# Designing a minibinder for a bacterial pyridoxamine 5'-phosphate oxidase domain protein

Our target was a bacterial protein containing a pyridoxamine 5'-phosphate oxidase N-terminal domain.

Target sequence: MDENIGQKIRALVREQFTCVLATASENRPHCSLMAYATNSSCDEIYLMTLTESRKYKNMCENPAVSLLIDTRRDRLKSDYAGTMALTVSGRFDKIIDDAEKERIRKELSRKHPGLKDFFLNPKLEPVKIIIESYLLLEGPVRAHYKTISEL

The site combined strand residues, including T18 and H30 through A35, with a stretch from L50 to K55 and a run of loop and helix between P113 and L124. We began with a helical minibinder of 66 residues.

Starting design: MSSATDEQIELLKQFIRGGIKDGLSKEEVFFALQMVFDGELSDRVIEEVLEEFYDELLEEVERERQ

The predicted pose of the binder on its target:
């Protein structure tokens, strides 16, 4: 049972392309739509942001973040029972190493080949989110919570 | 133009050029710009700059490929 939920979580994270990122500073939340990528173990999320953006400043002040990944885009009809939504709890981990920044930019470009030149803009900074837990909702009523150690 | 600064307009043009080089449609460029500039520039401002400059930048990128 736990292995099936973990496999569903990993599949969802690998298969989707965008998420909603929630950041906050001084109790003021901010939501933004982001292209993302993940690593092979699905324990990190990668993003590209403007360093002068509210979301980046928020993460520098408060590294606690949440992300929402769902299957709404995959639905051609209103089949709410088939919808899956994944809440990701994690923290911003500022990247210092230029080699790591380049590796993450390449991972994002591989996942999003239509944004390769877009992601080369020098005003964008790679962002790493360390995942702490997942909450998977299947349809309107089934919920499964997993910490990263249980995944 | 819009309420964007000249610096912001030049940055938007850089991203538009990048999207064109990636083969994105105008609509796909608009969507990508919304993601980058969410919370920084309104959709109206992004759309105005895109409509103003997209065709010019498309021609520039196409000339550079020749």
């Amino acid at each position: 049972m736990d292995e099936n939920i973990g496999q569903k979580i990993r599949a969802l994270v690998r298969e989707q392309f965008t998420c909603v990122l929630a950041t906050a500073s001084e109790n003021r939340p901010h939501c933004s739509l982001m292209a993302y990528a993940t690593n092979s173990s699905c324990d990190e999320i990668y993003l590209m942001t403007l360093t002068e953006s509210r979301k980046y400043k928020n993460m520098c002040e408060n590294p606690a973040v949440s992300l929402l990944i769902d299957t709404r885009r995959d639905r051609l009809k209103s089949d709410y029972a088939g919808t899956m939504a994944l809440t990701v709890s994690g923290r911003f981990d500022k990247i210092i190493d230029d080699a790591e920044k380049e590796r993450i930019r390449k991972e994002l470009s591989r996942k999003h080949p239509g944004l390769k030149d877009f992601f080369l803009n020098p005003k964008l900074e790679p962002v790493k989110i360390i995942i702490e837990s997942y909450l998977l909702l299947e349809g309107p009523v089934r919920a499964h919570y997993k910490t990263i150690s249980e995944l | 133009m819009s309420s964007a600064t000249d610096e912001q307009i030049e940055l938007l043009k850089q991203f538009i050029r990048g999207g064109i080089k990636d083969g994105l449609s105008k609509e796909e460029v608009f969507f990508a710009l919304q993601m980058v500039f969410d919370g920084e520039l309104s959709d109206r401002v992004i759309e105005e700059v895109l409509e103003e400059f997209y065709d010019e930048l498309l021609e520039e990128v196409e000339r550079e490929r020749q």

Every structure and outcome here was computed rather than measured, so each statement about binding is a prediction from a modeled interface. Each variant was built on the best design so far, the current lead, and compared with it. Mutations always refer to the binder.

## K21→R + L24→Y + E40→H

In the starting design, K21 rested against target D117 and L24 against target G114. Loop residue E40 touched target S53 and hydrogen-bonded to the backbone of R54.

This variant ranked far lower. It had no reliable modeled placement on the target, so we could not tell which mutation did the harm.

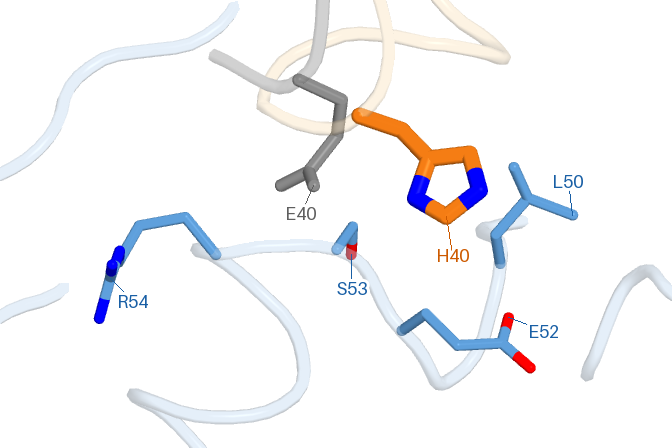
E40→H near target S53 and R54, with the old side chain in gray, the new one in orange and target residues in blue. Each close-up shows one of several predicted models, with close polar atoms joined by dashes; the description keeps to bonds found in a majority of the models.

## K21→L + L24→F

Here K21, beside target D117, gave up its charge, while L24, beside target G114, became aromatic.

The pair was predicted to bind much more weakly, and its position on the target was uncertain. Both variants so far had put a ring at position 24, suggesting limited room there, though neither isolated that change.

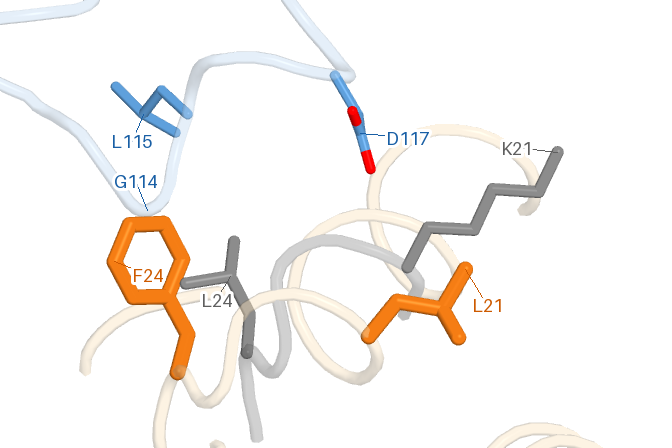
K21→L and L24→F with target G114, L115 and D117.

## F31→L

On the binder's second helix, F31 lay against target L33. With leucine in its place, the ranking hardly moved. The smaller side chain kept no consistent contact with the target, so the ring had probably contributed little.

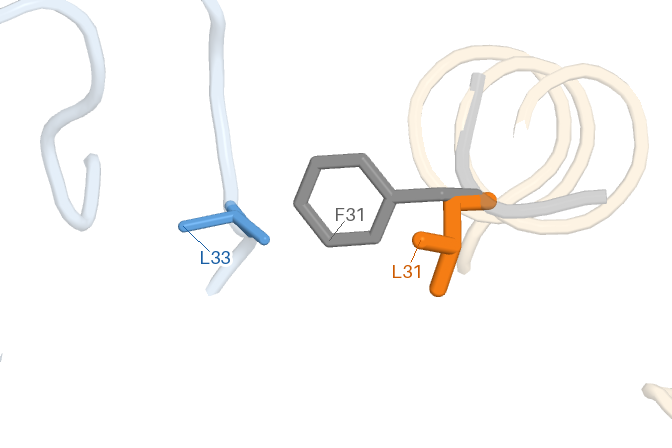
F31→L beside target L33.

## L11→I + K21→R

Both positions sat on the first helix, L11 against target K123 and K21 against target D117.

Predicted binding was essentially unchanged, and the starting design remained the current lead. Each new residue kept its partner, as one might expect when a hydrophobic side chain stays hydrophobic and a positive one stays positive.

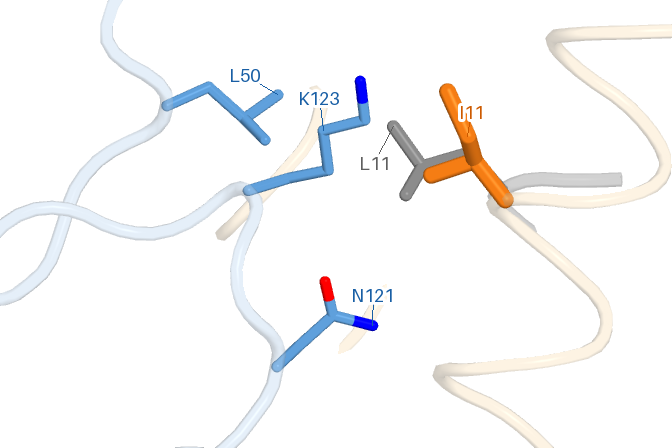
L11→I with target L50, N121 and K123.

## Q14→L + E40→K

Q14 had hydrogen-bonded to target N121, and E40 to the backbone of target R54.

The result was a steep drop in rank, with no dependable pose. Leucine's side chain cannot hydrogen-bond, and lysine brought a positive charge toward target R54 and K55. Either could have mattered.

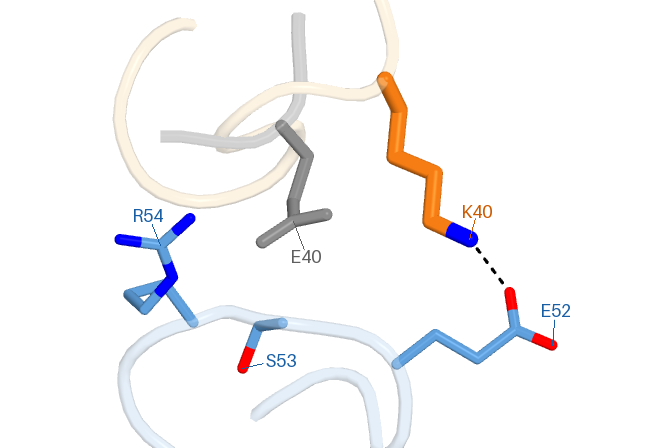
E40→K near target E52, S53 and R54.

## L11→I + D22→E + L33→G

L11 touched target K123, and the binder's own L33 touched target F118. D22 nestled against target G114 through D117, hydrogen-bonding to the backbone of K116, D117 and F118 despite the nearby negative charge of D117.

This combination ranked far lower and could not be placed with confidence. Since I11 had been tolerated earlier, suspicion fell on the other mutations: glutamate might overreach the backbone groups, while glycine removed a hydrophobic contact and could loosen the helix.

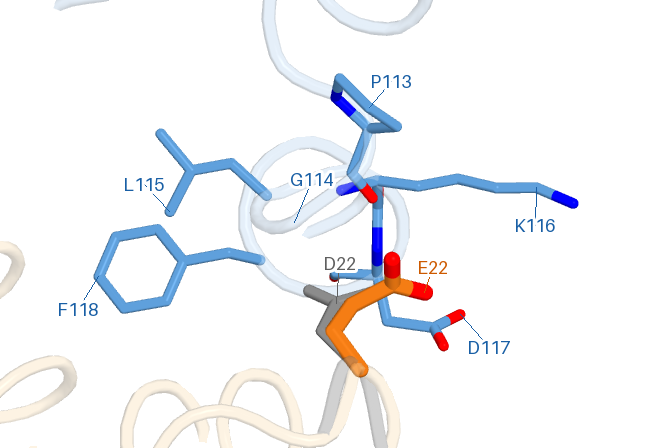
D22→E with target P113 through F118, the variant laid onto the earlier design's pose.

## D38→R

Loop residue D38 sat against target S32. Reversing its charge left the ranking about level. Arginine found no lasting partner on the target, which suggested that the original contact was dispensable in this design.

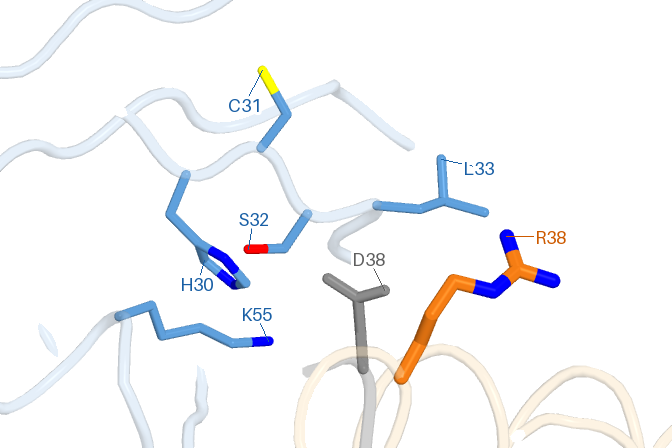
D38→R near target H30, S32, L33 and K55.

## D22→E + M35→E + G39→M

D22 held the target backbone at K116 through F118. M35 lay across target L33, M34 and A35, its backbone hydrogen-bonded to K55, while G39 only grazed target H30 and R54.

Modeled binding weakened sharply, and no convincing pose emerged. A charge on the hydrophobic strand surface could have been costly, but so could a longer residue at 22 or lost loop flexibility at 39.

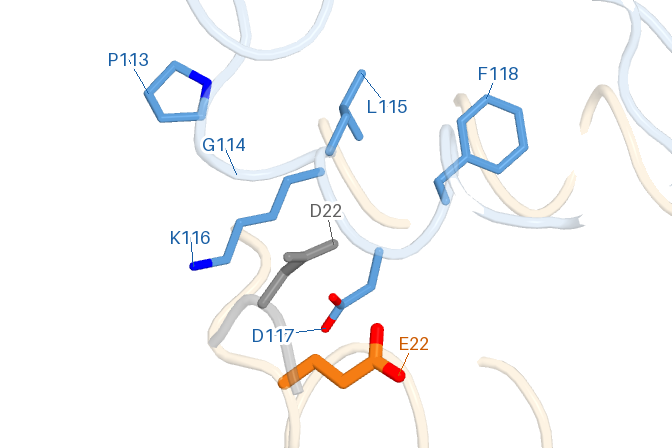
D22→E with target P113 through F118.

## E40→D + E62→K

E40 met target S53 and the backbone of R54, whereas E62, on the third helix, had no regular target contact.

This variant ranked higher and became the current lead. D40 kept the same contacts, and K62 stayed off the interface. Elsewhere, binder L11 reached target L50 and binder V36 reached target L124. The shorter acid may have let the binder settle closer, though the two mutations were never separated.

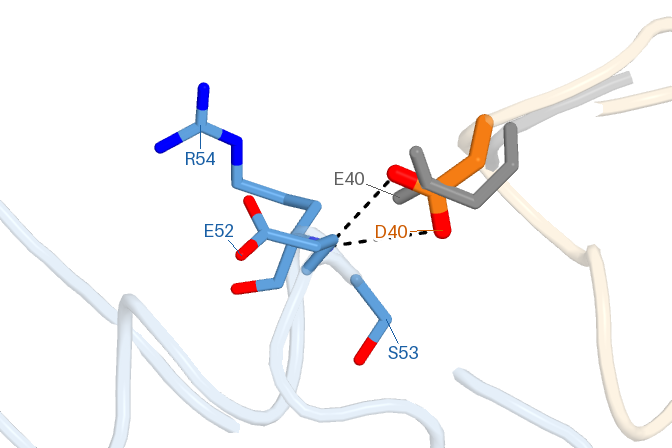
E40→D near target E52, S53 and R54.

## F15→Y

F15 projected from the first helix into a cluster of target L50, F118, N121 and L124.

With one added hydroxyl, the design was predicted to bind far more weakly. No trustworthy pose remained to inspect, but a snug, largely hydrophobic pocket would plausibly offer that hydroxyl neither room nor a partner.

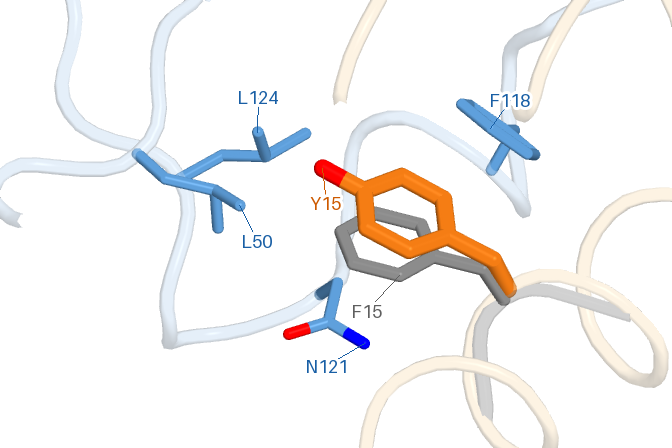
F15→Y among target L50, F118, N121 and L124, the variant laid onto the earlier design's pose.

## M35→Q

M35 covered target L33, M34 and A35, and its backbone bonded to K55. Glutamine, similar in length but polar, ranked far lower.

Q35 hydrogen-bonded to the backbone of target A35 but gave up the methionine's contacts. Binder L24 also left target G114, and binder V36 left target L124. Hydrophobic coverage seemed worth more here than the new bond.

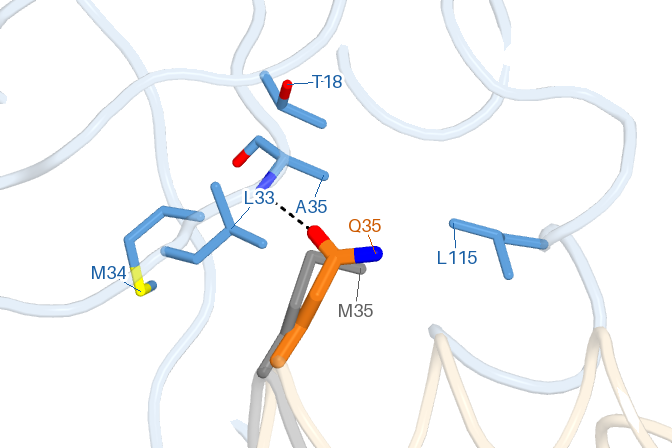
M35→Q with target T18, L33, M34, A35 and L115.

## L11→Y + F31→Y + A32→V

In the current lead, L11 touched target L50 and K123, F31 touched target L33, and A32 touched target F118.

Enlarging all three sent the ranking far down. Y11 kept only K123, Y31 merely brushed target L33 and R73, and V32 added target L115. The binder lost its hydrogen bonds from Q14 to N121 and from M35 to K55, along with L24's contact with G114. The extra bulk may have shifted both helices.

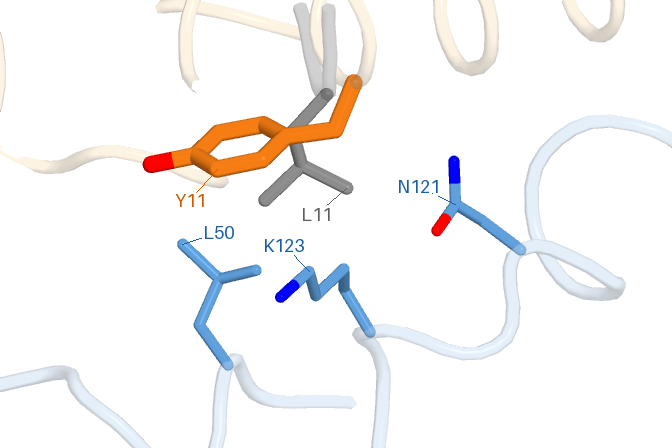
L11→Y with target L50, N121 and K123.

## F15→M + G18→Y + D22→L

Along the first helix, F15 filled the pocket by target L50 and L124, G18 skimmed target D117 and F118, and D22 bonded to the target backbone.

Predicted binding was much weaker. M15 lost L50 and L124, L22 touched D117 and F118 without hydrogen-bonding, and binder Q14, K21 and L24 lost their contacts. Y18 did bond to the backbone of target D117 and N121, and binder F31 and D38 gained contacts, but these apparently could not make up the loss.

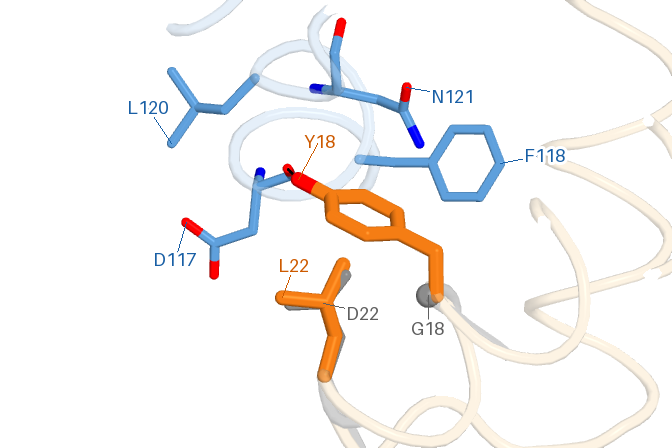
G18→Y and D22→L with target D117, F118 and N121, the old binder laid onto the new pose.

## L11→F + L24→F

L11 lay against target L50 and K123, and L24 against target G114.

The double phenylalanine ranked well below the current lead, a large fall that left its pose unresolved. Rings at either position had now appeared only in much lower-ranked variants, consistent with crowding, although always alongside other mutations.

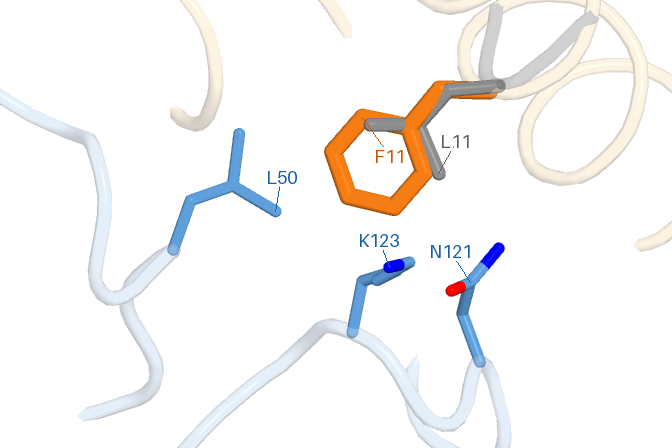
L11→F near target L50, N121 and K123, the variant laid onto the earlier design's pose.

## F37→Y

F37, at the end of the second helix, leaned on target L50. Tyrosine here was predicted to bind more tightly, and we carried it forward.

Y37 still touched L50, and binder D38 gained a hydrogen bond to target H30. Meanwhile, binder L11, L24 and M35 slipped from target L50, G114 and A35, respectively. The hydroxyl had no evident target partner, so the contacts did not explain the gain.

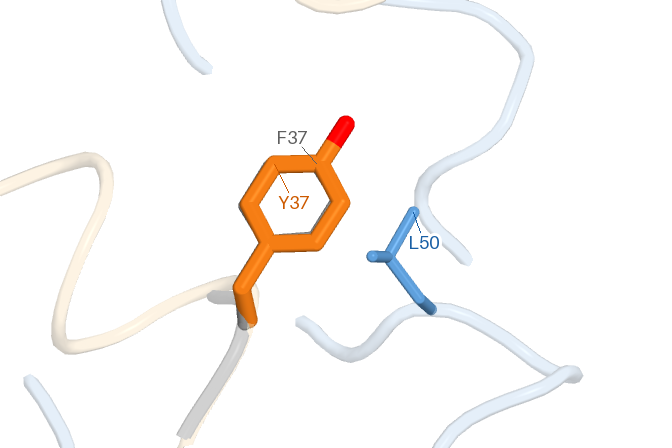
F37→Y beside target L50.

## Q14→N

Q14 hydrogen-bonded to target N121. Shortening it made no real difference to the rank, and the current lead stood. N14 only just reached N121, so that hydrogen bond appeared to be optional.

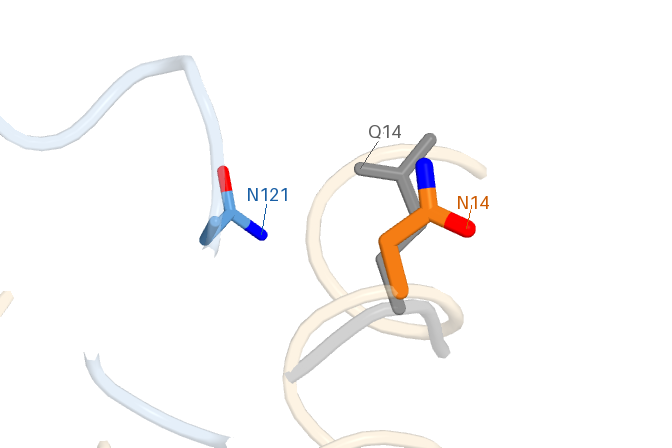
Q14→N beside target N121.

## D22→Q

D22 gripped the backbone of target K116, D117 and F118, close to the like charge of D117. The neutral replacement ranked far lower.

Q22 bonded instead to the backbone of P113, G114 and D117. Binder L24, M35 and D38 gained contacts, but K21 lost target D117, V36 lost target F118, and M35 lost its bond to K55. Aspartate's short carboxylate probably suited the backbone NH groups at the start of this target helix well enough to outweigh any repulsion.

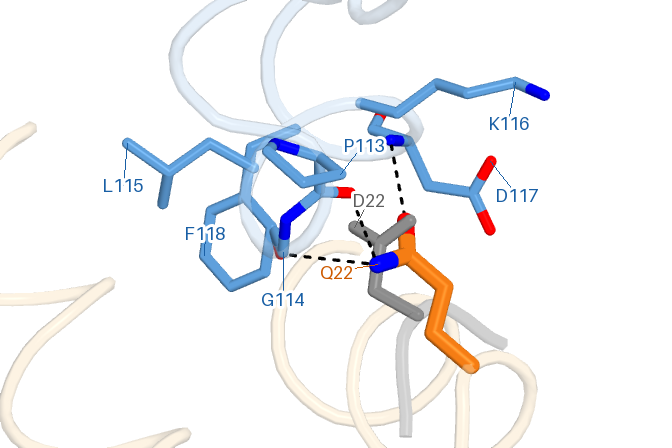
D22→Q with target P113 through F118.

## I9→V + L24→G + M35→F

I9 had no consistent target contact, and L24 by now only skirted target G114 and L115. M35 touched target L33, with its backbone bonded to K55.

The variant ranked higher and became the current lead. V9 and G24 stayed clear of the target, while F35 spread across target T18, L33, M34, A35 and L115. Binder L11 regained target L50, and V36's backbone bonded to K55. Binder D38 traded its bonds to H30 and S32 for the backbone of target L33, which F31 no longer touched. The ring's broader hydrophobic coverage was a plausible cause, but it was not tested alone.

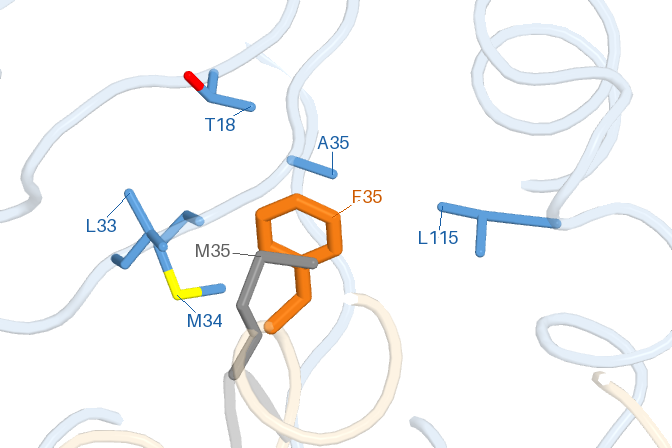
M35→F with target T18, L33, M34, A35 and L115.

## The final design

That variant was the overall best, carrying I9→V + L24→G + M35→F + F37→Y + E40→D + E62→K. It ranked far higher than the starting design, and its interface was predicted with confidence.

Final design: MSSATDEQVELLKQFIRGGIKDGGSKEEVFFALQFVYDGDLSDRVIEEVLEEFYDELLEEVKRERQ

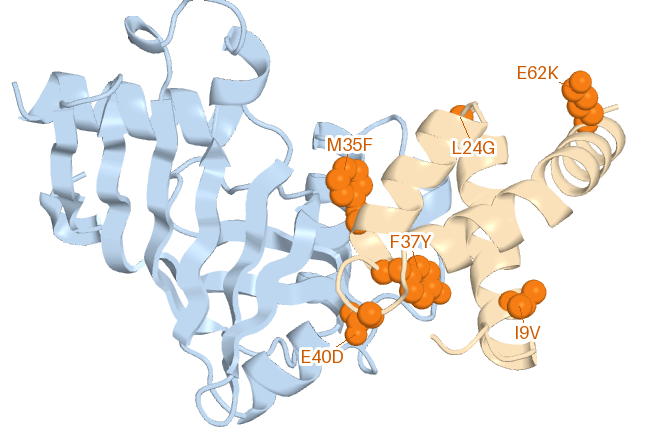
The final complex, with the target in pale blue, the binder in pale orange and side chains that differ from the start as orange spheres.

## What this target wants from a binder

The predictions favored a hydrophobic center with well-fitted polar edges. On the binder, that meant phenylalanine at 15, in the pocket of target L50, F118 and L124, and a large nonpolar residue at 35, across the strand around target L33. Binder A32, L33 and V36 surrounded target F118, and tyrosine at 37 was preferred against target L50.

At the edges, the models favored aspartate at 22 for the backbone of target K116 through F118. The best design also had aspartate at 40, bonded to the backbone of target R54 and forming a salt bridge with K55. Binder positions 14, 31 and 38 each tolerated a substitution.

The clearest things to avoid, by these predictions, were a hydroxyl at 15, a polar side chain at 35 and replacing the aspartate at 22. Rings at 11 or 24, and histidine or lysine at 40, also looked unfavorable, though that evidence came only from combined mutations.